# Nanobody substitutions at the helix and strand surface of YlqD

An arginine on one helix of the target, the YlqD protein of Salsuginibacillus, meets three side chains of the starting nanobody at once: an aspartate, an isoleucine and a tyrosine. Nearby, the binding loops (CDR1 to CDR3) reach a second helix and a strand. All structures and binding effects described here are computed predictions, not experimental findings.

Target sequence: MKIKKQAVVKQVLTPSYREKLNEELETKRRRLQTEIEQLEFQLQQRIKENSDPKRRRFLKEKYEKEMKERKEKIERSSFQASRIEALPDDTELPVDRVDVEAHVEVGDVWDDVYQEDEIIVEDGRVKAIRKRGET

Starting nanobody: QVQLVESGGGLVQAGGSLRLSCAASGYTSDILDMGWYRQAPGKERELVAGIIIAVDTTYYADSVKGRFTISRDNAKNTVYLQMNSLKPEDTAVYYCAALTLFELFDYYWGQGTQVTVSS

Modelled complex:
């Protein structure tokens, strides 16, 4: 009988992959900054169109909360970049999960059947496929 | 996904100790590091301590070095923060955080546990 389970995709941390991770962090940072700018613009438009002080306070608090959350993510991105720098070369990083098929027969040990497989990718090529916890 | 549950916060006198726990559940194999942040009223959330899982390396903010110790129990996917020689300025909500690469380098956060240090 066939069942679906998941495998963890791990990327080997090569110099090329480090560069890709840093580019992804920078793209995230730029997107968050754009979102902050849009929120600032929307807040100013809505304040201009509302003269009630209570309504203005509500709008300000709502938008400032959203902007603060994004600013905090941007600040943390510098720490995330330093985290990547601190990892050794060839560290295997879990980056995705994919569906795979497993075969189940009467008498199988359930935990062994359901144990996640690992797919190791190095610079775009499958380097290894193994059961989780195997080296 | 990953879920984080903190415990161990409370009220303690200056010079005292507390031990915080953070249990991770869900896809815990996706976690690259775990750690603690804190936020005092009117202040930004700041790093306290963490562990980089792949290399089992700990790191600390300068303000807590020598007083706080982070450790983990691999079998239970749990990290601990032992806080000794507590000061009133350590008063904050303490958040557990976990880093994965799955969602654009976002952290998973716990709901927080209050630590209050009285004079």
């Amino acid at each position: 009988m066939k069942i679906k389970k998941q495998a963890v995709v791990k990327q080997v941390l090569t110099p090329s992959y480090r560069e890709k991770l840093n580019e992804e962090l920078e793209t995230k940072r730029r997107r968050l900054q754009t979102e902050i700018e849009q929120l600032e613009f929307q807040l100013q438009q809505r304040i201009k169109e509302n003269s009630d002080p209570k309504r203005r306070r509500f709008l300000k608090e709502k938008y400032e909360k959203e902007m603060k959350e994004r600013k905090e993510k941007i600040e943390r991105s510098s720490f995330q970049a330093s985290r990547i720098e601190a990892l050794p070369d060839d560290t295997e990083l879990p980056v995705d999960r994919v569906d795979v098929e497993a075969h189940v027969e009467v008498g199988d040990v359930w935990d062994d059947v359901y144990q996640e497989d690992e797919i190791i990718v190095e610079d775009g090529r499958v380097k290894a496929i193994r059961k989780r916890g195997e080296t | 996904q990953v879920q984080l549950v903190e415990s161990g916060g409370g009220l303690v006198q200056a010079g005292g100790s507390l031990r915080l726990s953070c249990a991770a559940s869900g896809y815990t194999s996706d976690i690259l590091d775990m750690g603690w942040y804190r936020q005092a009223p009117g202040k930004e959330r700041e790093l306290v301590a963490g562990i980089i899982i792949a290399v089992d390396t700990t790191y600390y903010a300068d303000s807590v070095k020598g007083r706080f110790t982070i450790s983990r129990d691999n079998a239970k996917n749990t990290v601990y923060l032992q806080m000794n020689s507590l000061k009133p300025e350590d008063t904050a909500v303490y958040y557990c955080a976990a880093l994965t690469l799955f969602e654009l380098f976002d952290y998973y956060w716990g709901q927080g546990t209050q630590v209050t240090v009285s004079s």

Numbering is sequential along each chain rather than by an antibody scheme. Each round makes one substitution in the nanobody and is compared with the parent sequence, the best design up to that point.

## CDR2 and CDR3 against the helices

Round 1 makes Y59→W in CDR2, where the tyrosine lies against target F79 and R83 and hydrogen-bonds to R83. The score is essentially unchanged, and the parent sequence stays. Tryptophan makes no lasting contact, and binder L32 and I52 lose target P94 and R83, respectively. The contacts do not explain why this is tolerated.

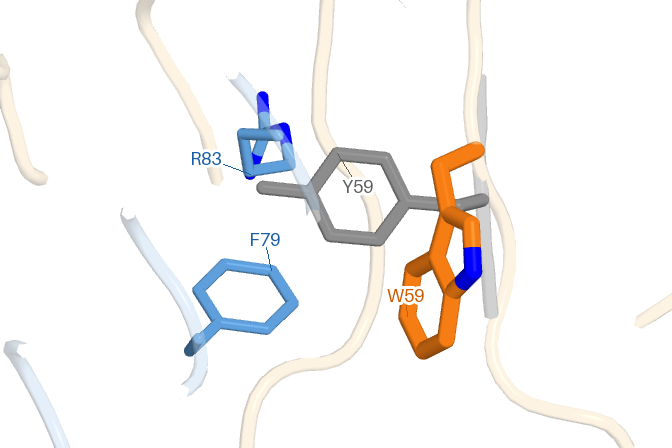
Y59→W beside target F79 and R83, with the old side chain in gray, the new one in orange and target residues in blue. The close-ups each come from a single predicted structure, whose polar contacts are dashed; a bond that most other predictions lack is treated as absent in the text.

In round 2, F105→P replaces a CDR3 phenylalanine that touches target E24 and L25 and forms a backbone hydrogen bond to Q80. The substitution is computed to be unfavorable and is dropped. No reliable binding pose emerges. Proline restricts the backbone and lacks an amide hydrogen, either of which could disturb the loop.

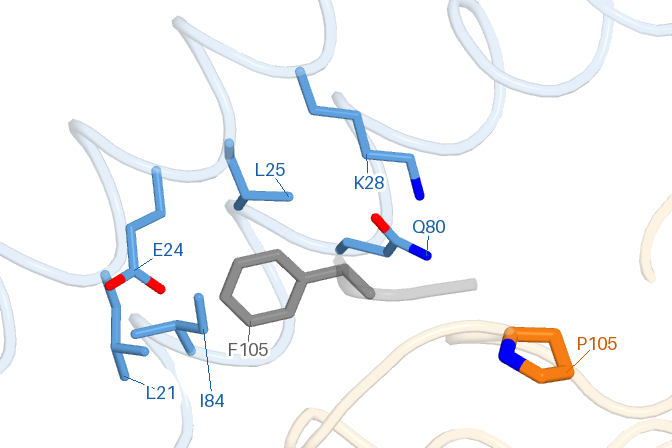
F105→P, with the variant laid onto the earlier design's pose, near target E24, L25, K28 and Q80.

Round 3 tests Y59→L, again removing the ring that meets target F79 and R83. This variant is inferior by the score and is discarded. Its placement on the target is uncertain. Since tryptophan is tolerated, aromatic character may matter more here than hydrophobicity alone.

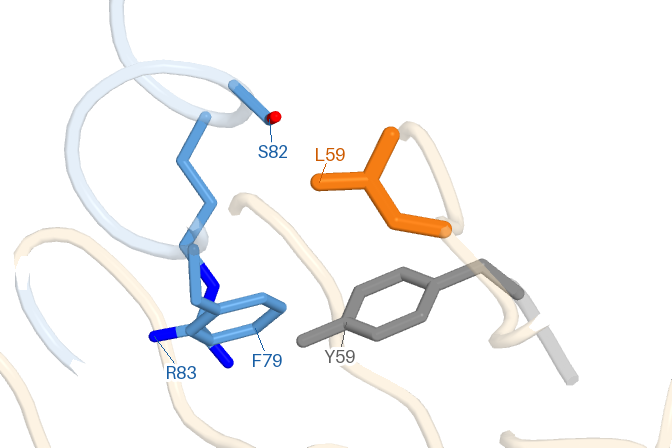
Y59→L near target F79, S82 and R83.

## CDR1 at the strand

Round 4 introduces D30→L, replacing an aspartate that forms a salt bridge with target R97. The result is superior by the score and becomes the parent sequence. Leucine rests against target D96 and R97, and binder S29 gains target V8. Binder Y27 loses its hydrogen bond to target Q6, while binder L32 and F102 leave target P94. Leucine probably suits the nonpolar stems of the two charged residues, and it removes a negative charge from beside target D96.

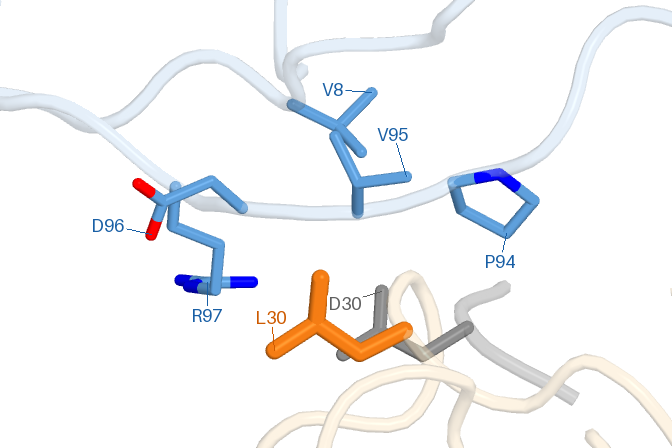
D30→L beside target V95, D96 and R97.

## CDR3 across the helical face

In this parent sequence, binder F105 contacts target L25, K28, R29, L32 and S77. Round 5 makes F105→R. The effect is computed to be neutral, so phenylalanine stays. Arginine only grazes target K28, and binder D106 loses its salt bridge to target K73.

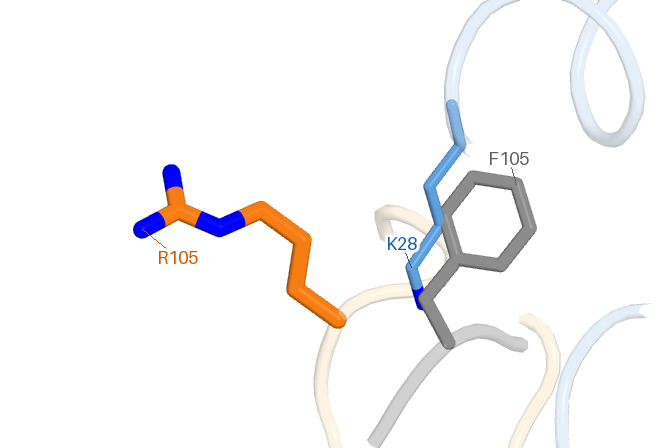
F105→R near target K28, with the old binder laid onto the new pose.

Round 6 removes the same ring from that patch with F105→S. Again the score hardly moves, and the parent sequence is kept. Serine brushes target K28 and Q80, and the bridge from binder D106 to target K73 is again absent. Neither that bridge nor the ring appears essential.

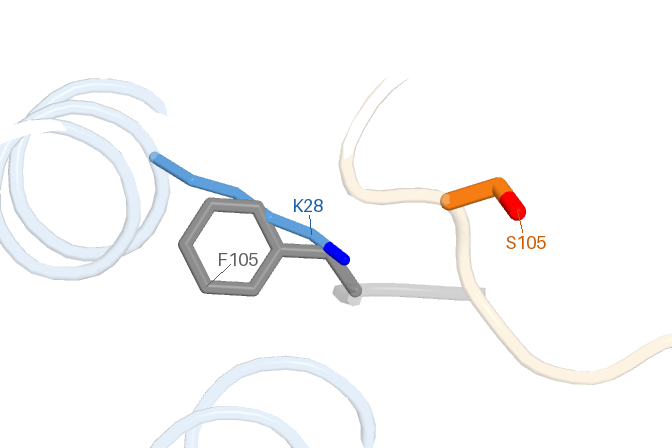
F105→S near target K28, with the old binder laid onto the new pose.

F105→I, in round 7, offers the same target residues a branched hydrocarbon. It is level with the parent sequence by the score and is not adopted. Isoleucine retains target K28, L32 and S77, while at target R83 binder D33 gains a contact and I52 loses one. Three dissimilar side chains are thus tolerated, suggesting that the trouble with proline lies in the backbone.

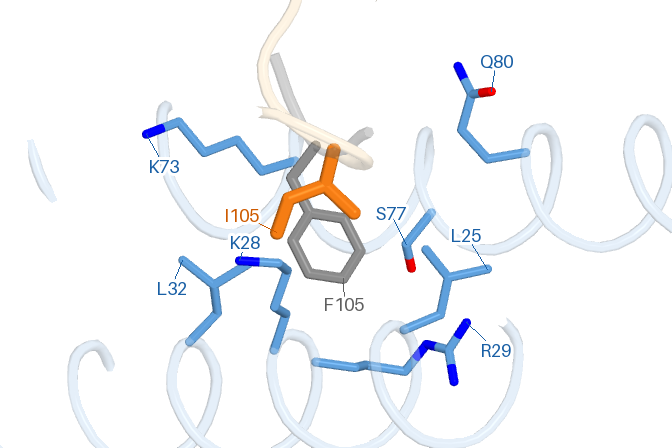
F105→I among target L25, K28, R29, L32 and S77.

Round 8 makes Y107→E, where the tyrosine lies against target R76 and Q80 and hydrogen-bonds to Q80. This substitution is computed to be strongly favorable and is carried forward. Glutamate keeps a hydrogen bond to Q80 and adds a salt bridge to R76, which binder framework residue Y37 now also touches. Binder F105 trades side-chain contact with target K28 and S77 for I84 and a backbone hydrogen bond to K28, and binder L104 leaves target L25. The likely source of the gain is a carboxylate that complements both the arginine and the glutamine.

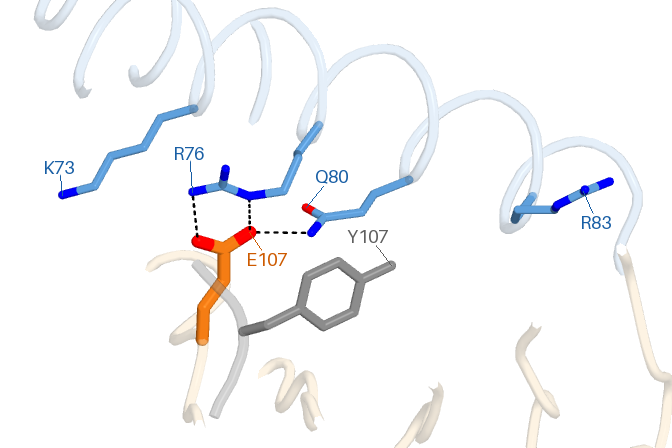
Y107→E among target K73, R76, Q80 and R83.

## Around the helix arginines

Round 9 tests Y59→R, with the tyrosine still resting on target F79 and R83. The variant is inferior by the score and is set aside. Arginine retains only F79. Binder L30 gains target P94 and binder D33 gains target R83, but binder Y37 loses target R76. Repulsion from R83 may contribute, although leucine's result points to loss of the ring as a shared cause.

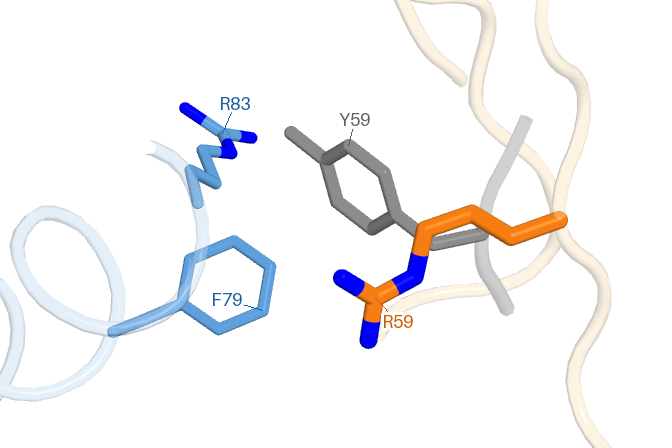
Y59→R beside target F79 and R83.

In round 10, E107→L replaces the glutamate bonded to target R76 and Q80. The change is computed to be strongly unfavorable, and glutamate stays. Leucine touches R76 but forms neither polar bond, and new contacts from binder L30 and V55 to target P94 and P88 do not compensate. Since tyrosine also packs here and falls far short of glutamate, charge pairing is probably what counts.

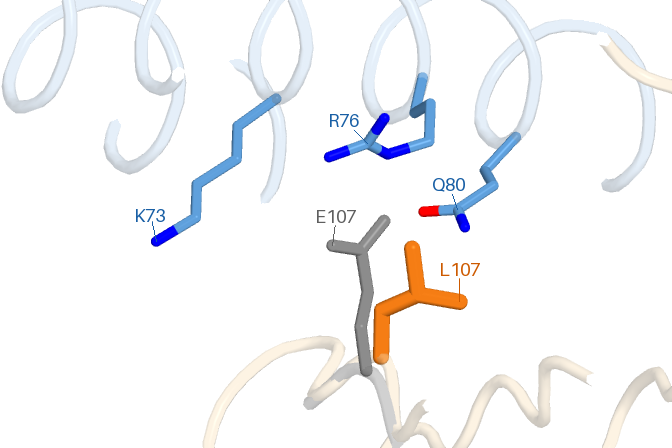
E107→L near target K73, R76 and Q80.

## Hydrophobic loop residues

Round 11 makes F102→I in CDR3, where the ring covers target V95 and D96. The score shows no real difference, and the parent sequence stands. Isoleucine makes only a marginal contact with V95, so the ring's packing seems to contribute little.

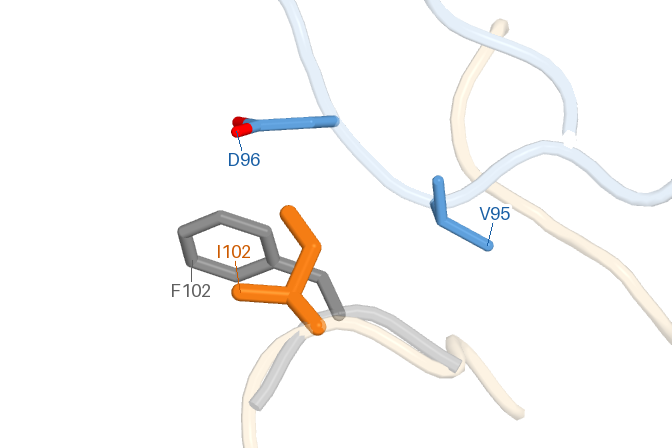
F102→I beside target V95 and D96.

L104→I, in round 12, alters a residue that reaches target K28 through a backbone hydrogen bond. It is computed to be neutral and is not retained. The bond persists, isoleucine adds target E24, and binder F105 gains target Q80 and A81. A backbone interaction is plausibly indifferent to which isomer is present.

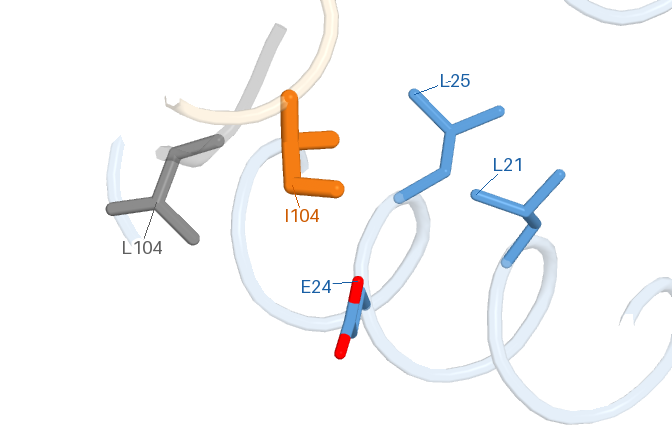
L104→I near target L21, E24 and L25.

Round 13 makes L32→I in CDR1, where the binder's leucine touches target I84. The two designs are comparable by the score, so leucine remains. Isoleucine meets target P94 instead, apparently exchanging one nonpolar contact for another of similar value.

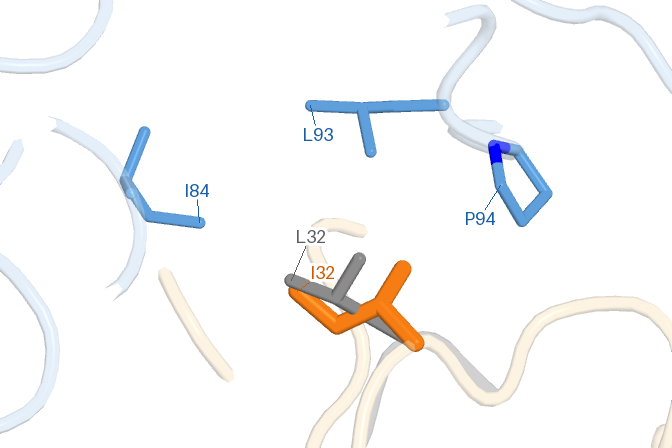
Binder L32→I among target I84, L93 and P94.

## CDR1 facing the helix

Round 14 introduces D33→E. The aspartate bridges to target R83 in the starting design but has no persistent contact in the current parent sequence. The glutamate variant is superior by the score and takes over as the parent sequence. It both packs against R83 and forms a salt bridge with it, while binder L47 and Y59 lose target F79. The extra methylene group probably brings the same charge within reach.

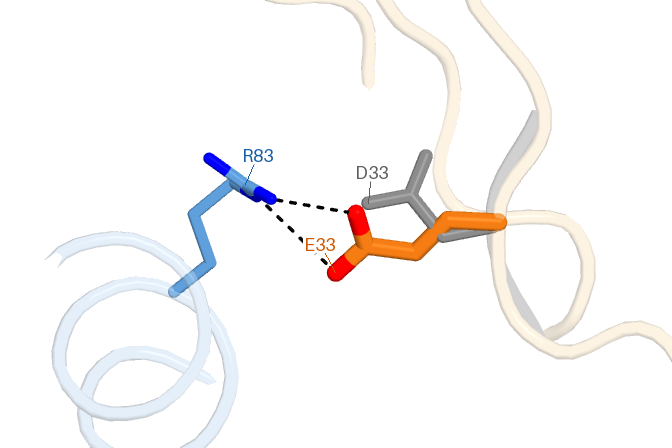
D33→E beside target R83.

## Loop positions at the margin

In round 15, T57→S shortens a CDR2 residue with no stable target contact. The effect is computed to be neutral, and threonine is kept. Serine is likewise clear of the target, so the lost methyl group probably has no role in the interface.

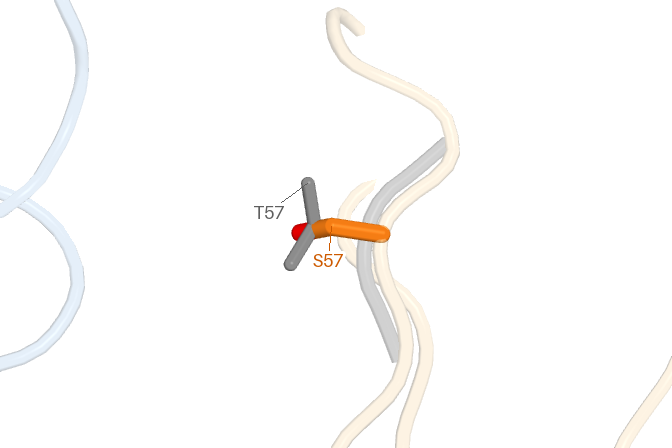
T57→S, with no target residue close enough to be drawn.

Round 16 makes T28→I at a CDR1 position that also lacks a steady partner. By the score it matches the parent sequence, which is retained. Isoleucine finds no partner either, leaving its added hydrophobicity apparently unused.

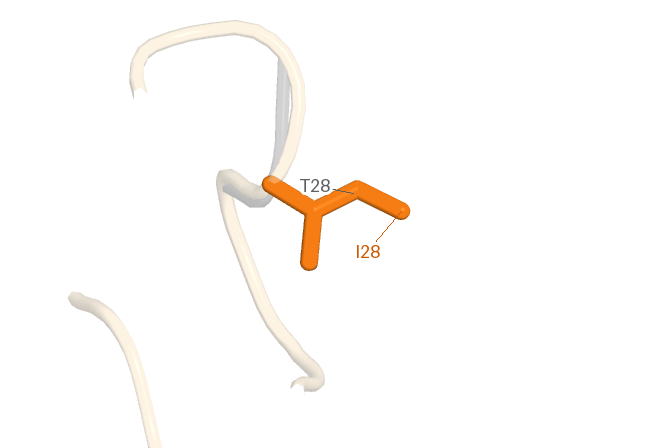
T28→I, with no target residue close enough to be drawn.

Round 17 tests D106→N in CDR3, where the aspartate no longer holds target K73 or any other residue. The substitution is computed to make little difference and is not kept. Asparagine forms no stable contact, consistent with this charge being dispensable.

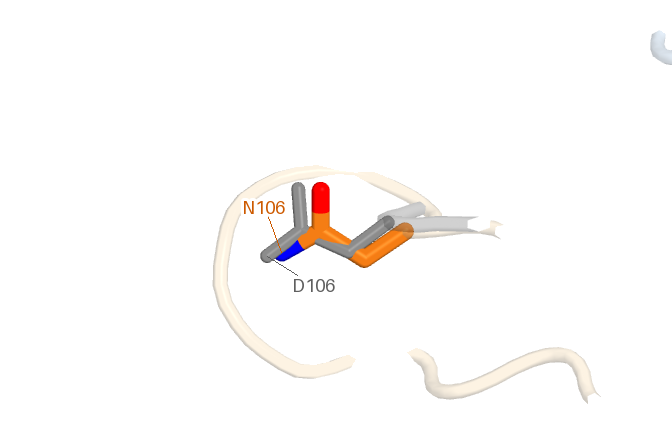
D106→N, with no target residue close enough to be drawn.

## What the target favors

The best design carries D30→L/D33→E/Y107→E. It is far superior to the starting nanobody by the score, and its interface is predicted with confidence.

Best design: QVQLVESGGGLVQAGGSLRLSCAASGYTSLILEMGWYRQAPGKERELVAGIIIAVDTTYYADSVKGRFTISRDNAKNTVYLQMNSLKPEDTAVYYCAALTLFELFDEYWGQGTQVTVSS

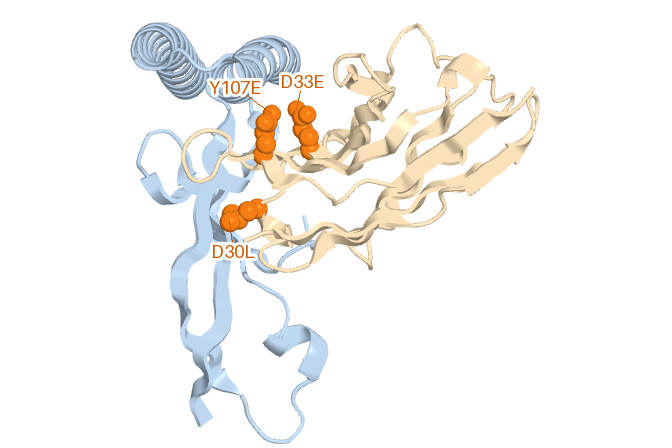
The whole final complex, with the target in pale blue, the binder in pale orange and the side chains that differ from the start as orange spheres.

The predictions favor glutamates facing two arginines on the same target helix. Binder E107, paired with target R76 and Q80, has the largest effect, and E33 reaches target R83 where aspartate appears too short. At the strand they favor leucine over aspartate at binder position 30, against target D96 and R97, so a nearby arginine does not always call for an acid.

Binder position 59 is predicted to prefer an aromatic residue, with tyrosine contacting target R83. Positions 104 and 105 hold target K28 through their backbone and, like 32 and 102, tolerate some side-chain variation. The changes tried at 28, 57 and 106, which lack target contacts, bring no computed gain. The predictions argue against leucine or arginine at 59, proline at 105 and, most strongly, replacing the glutamate at 107 with a hydrophobic side chain.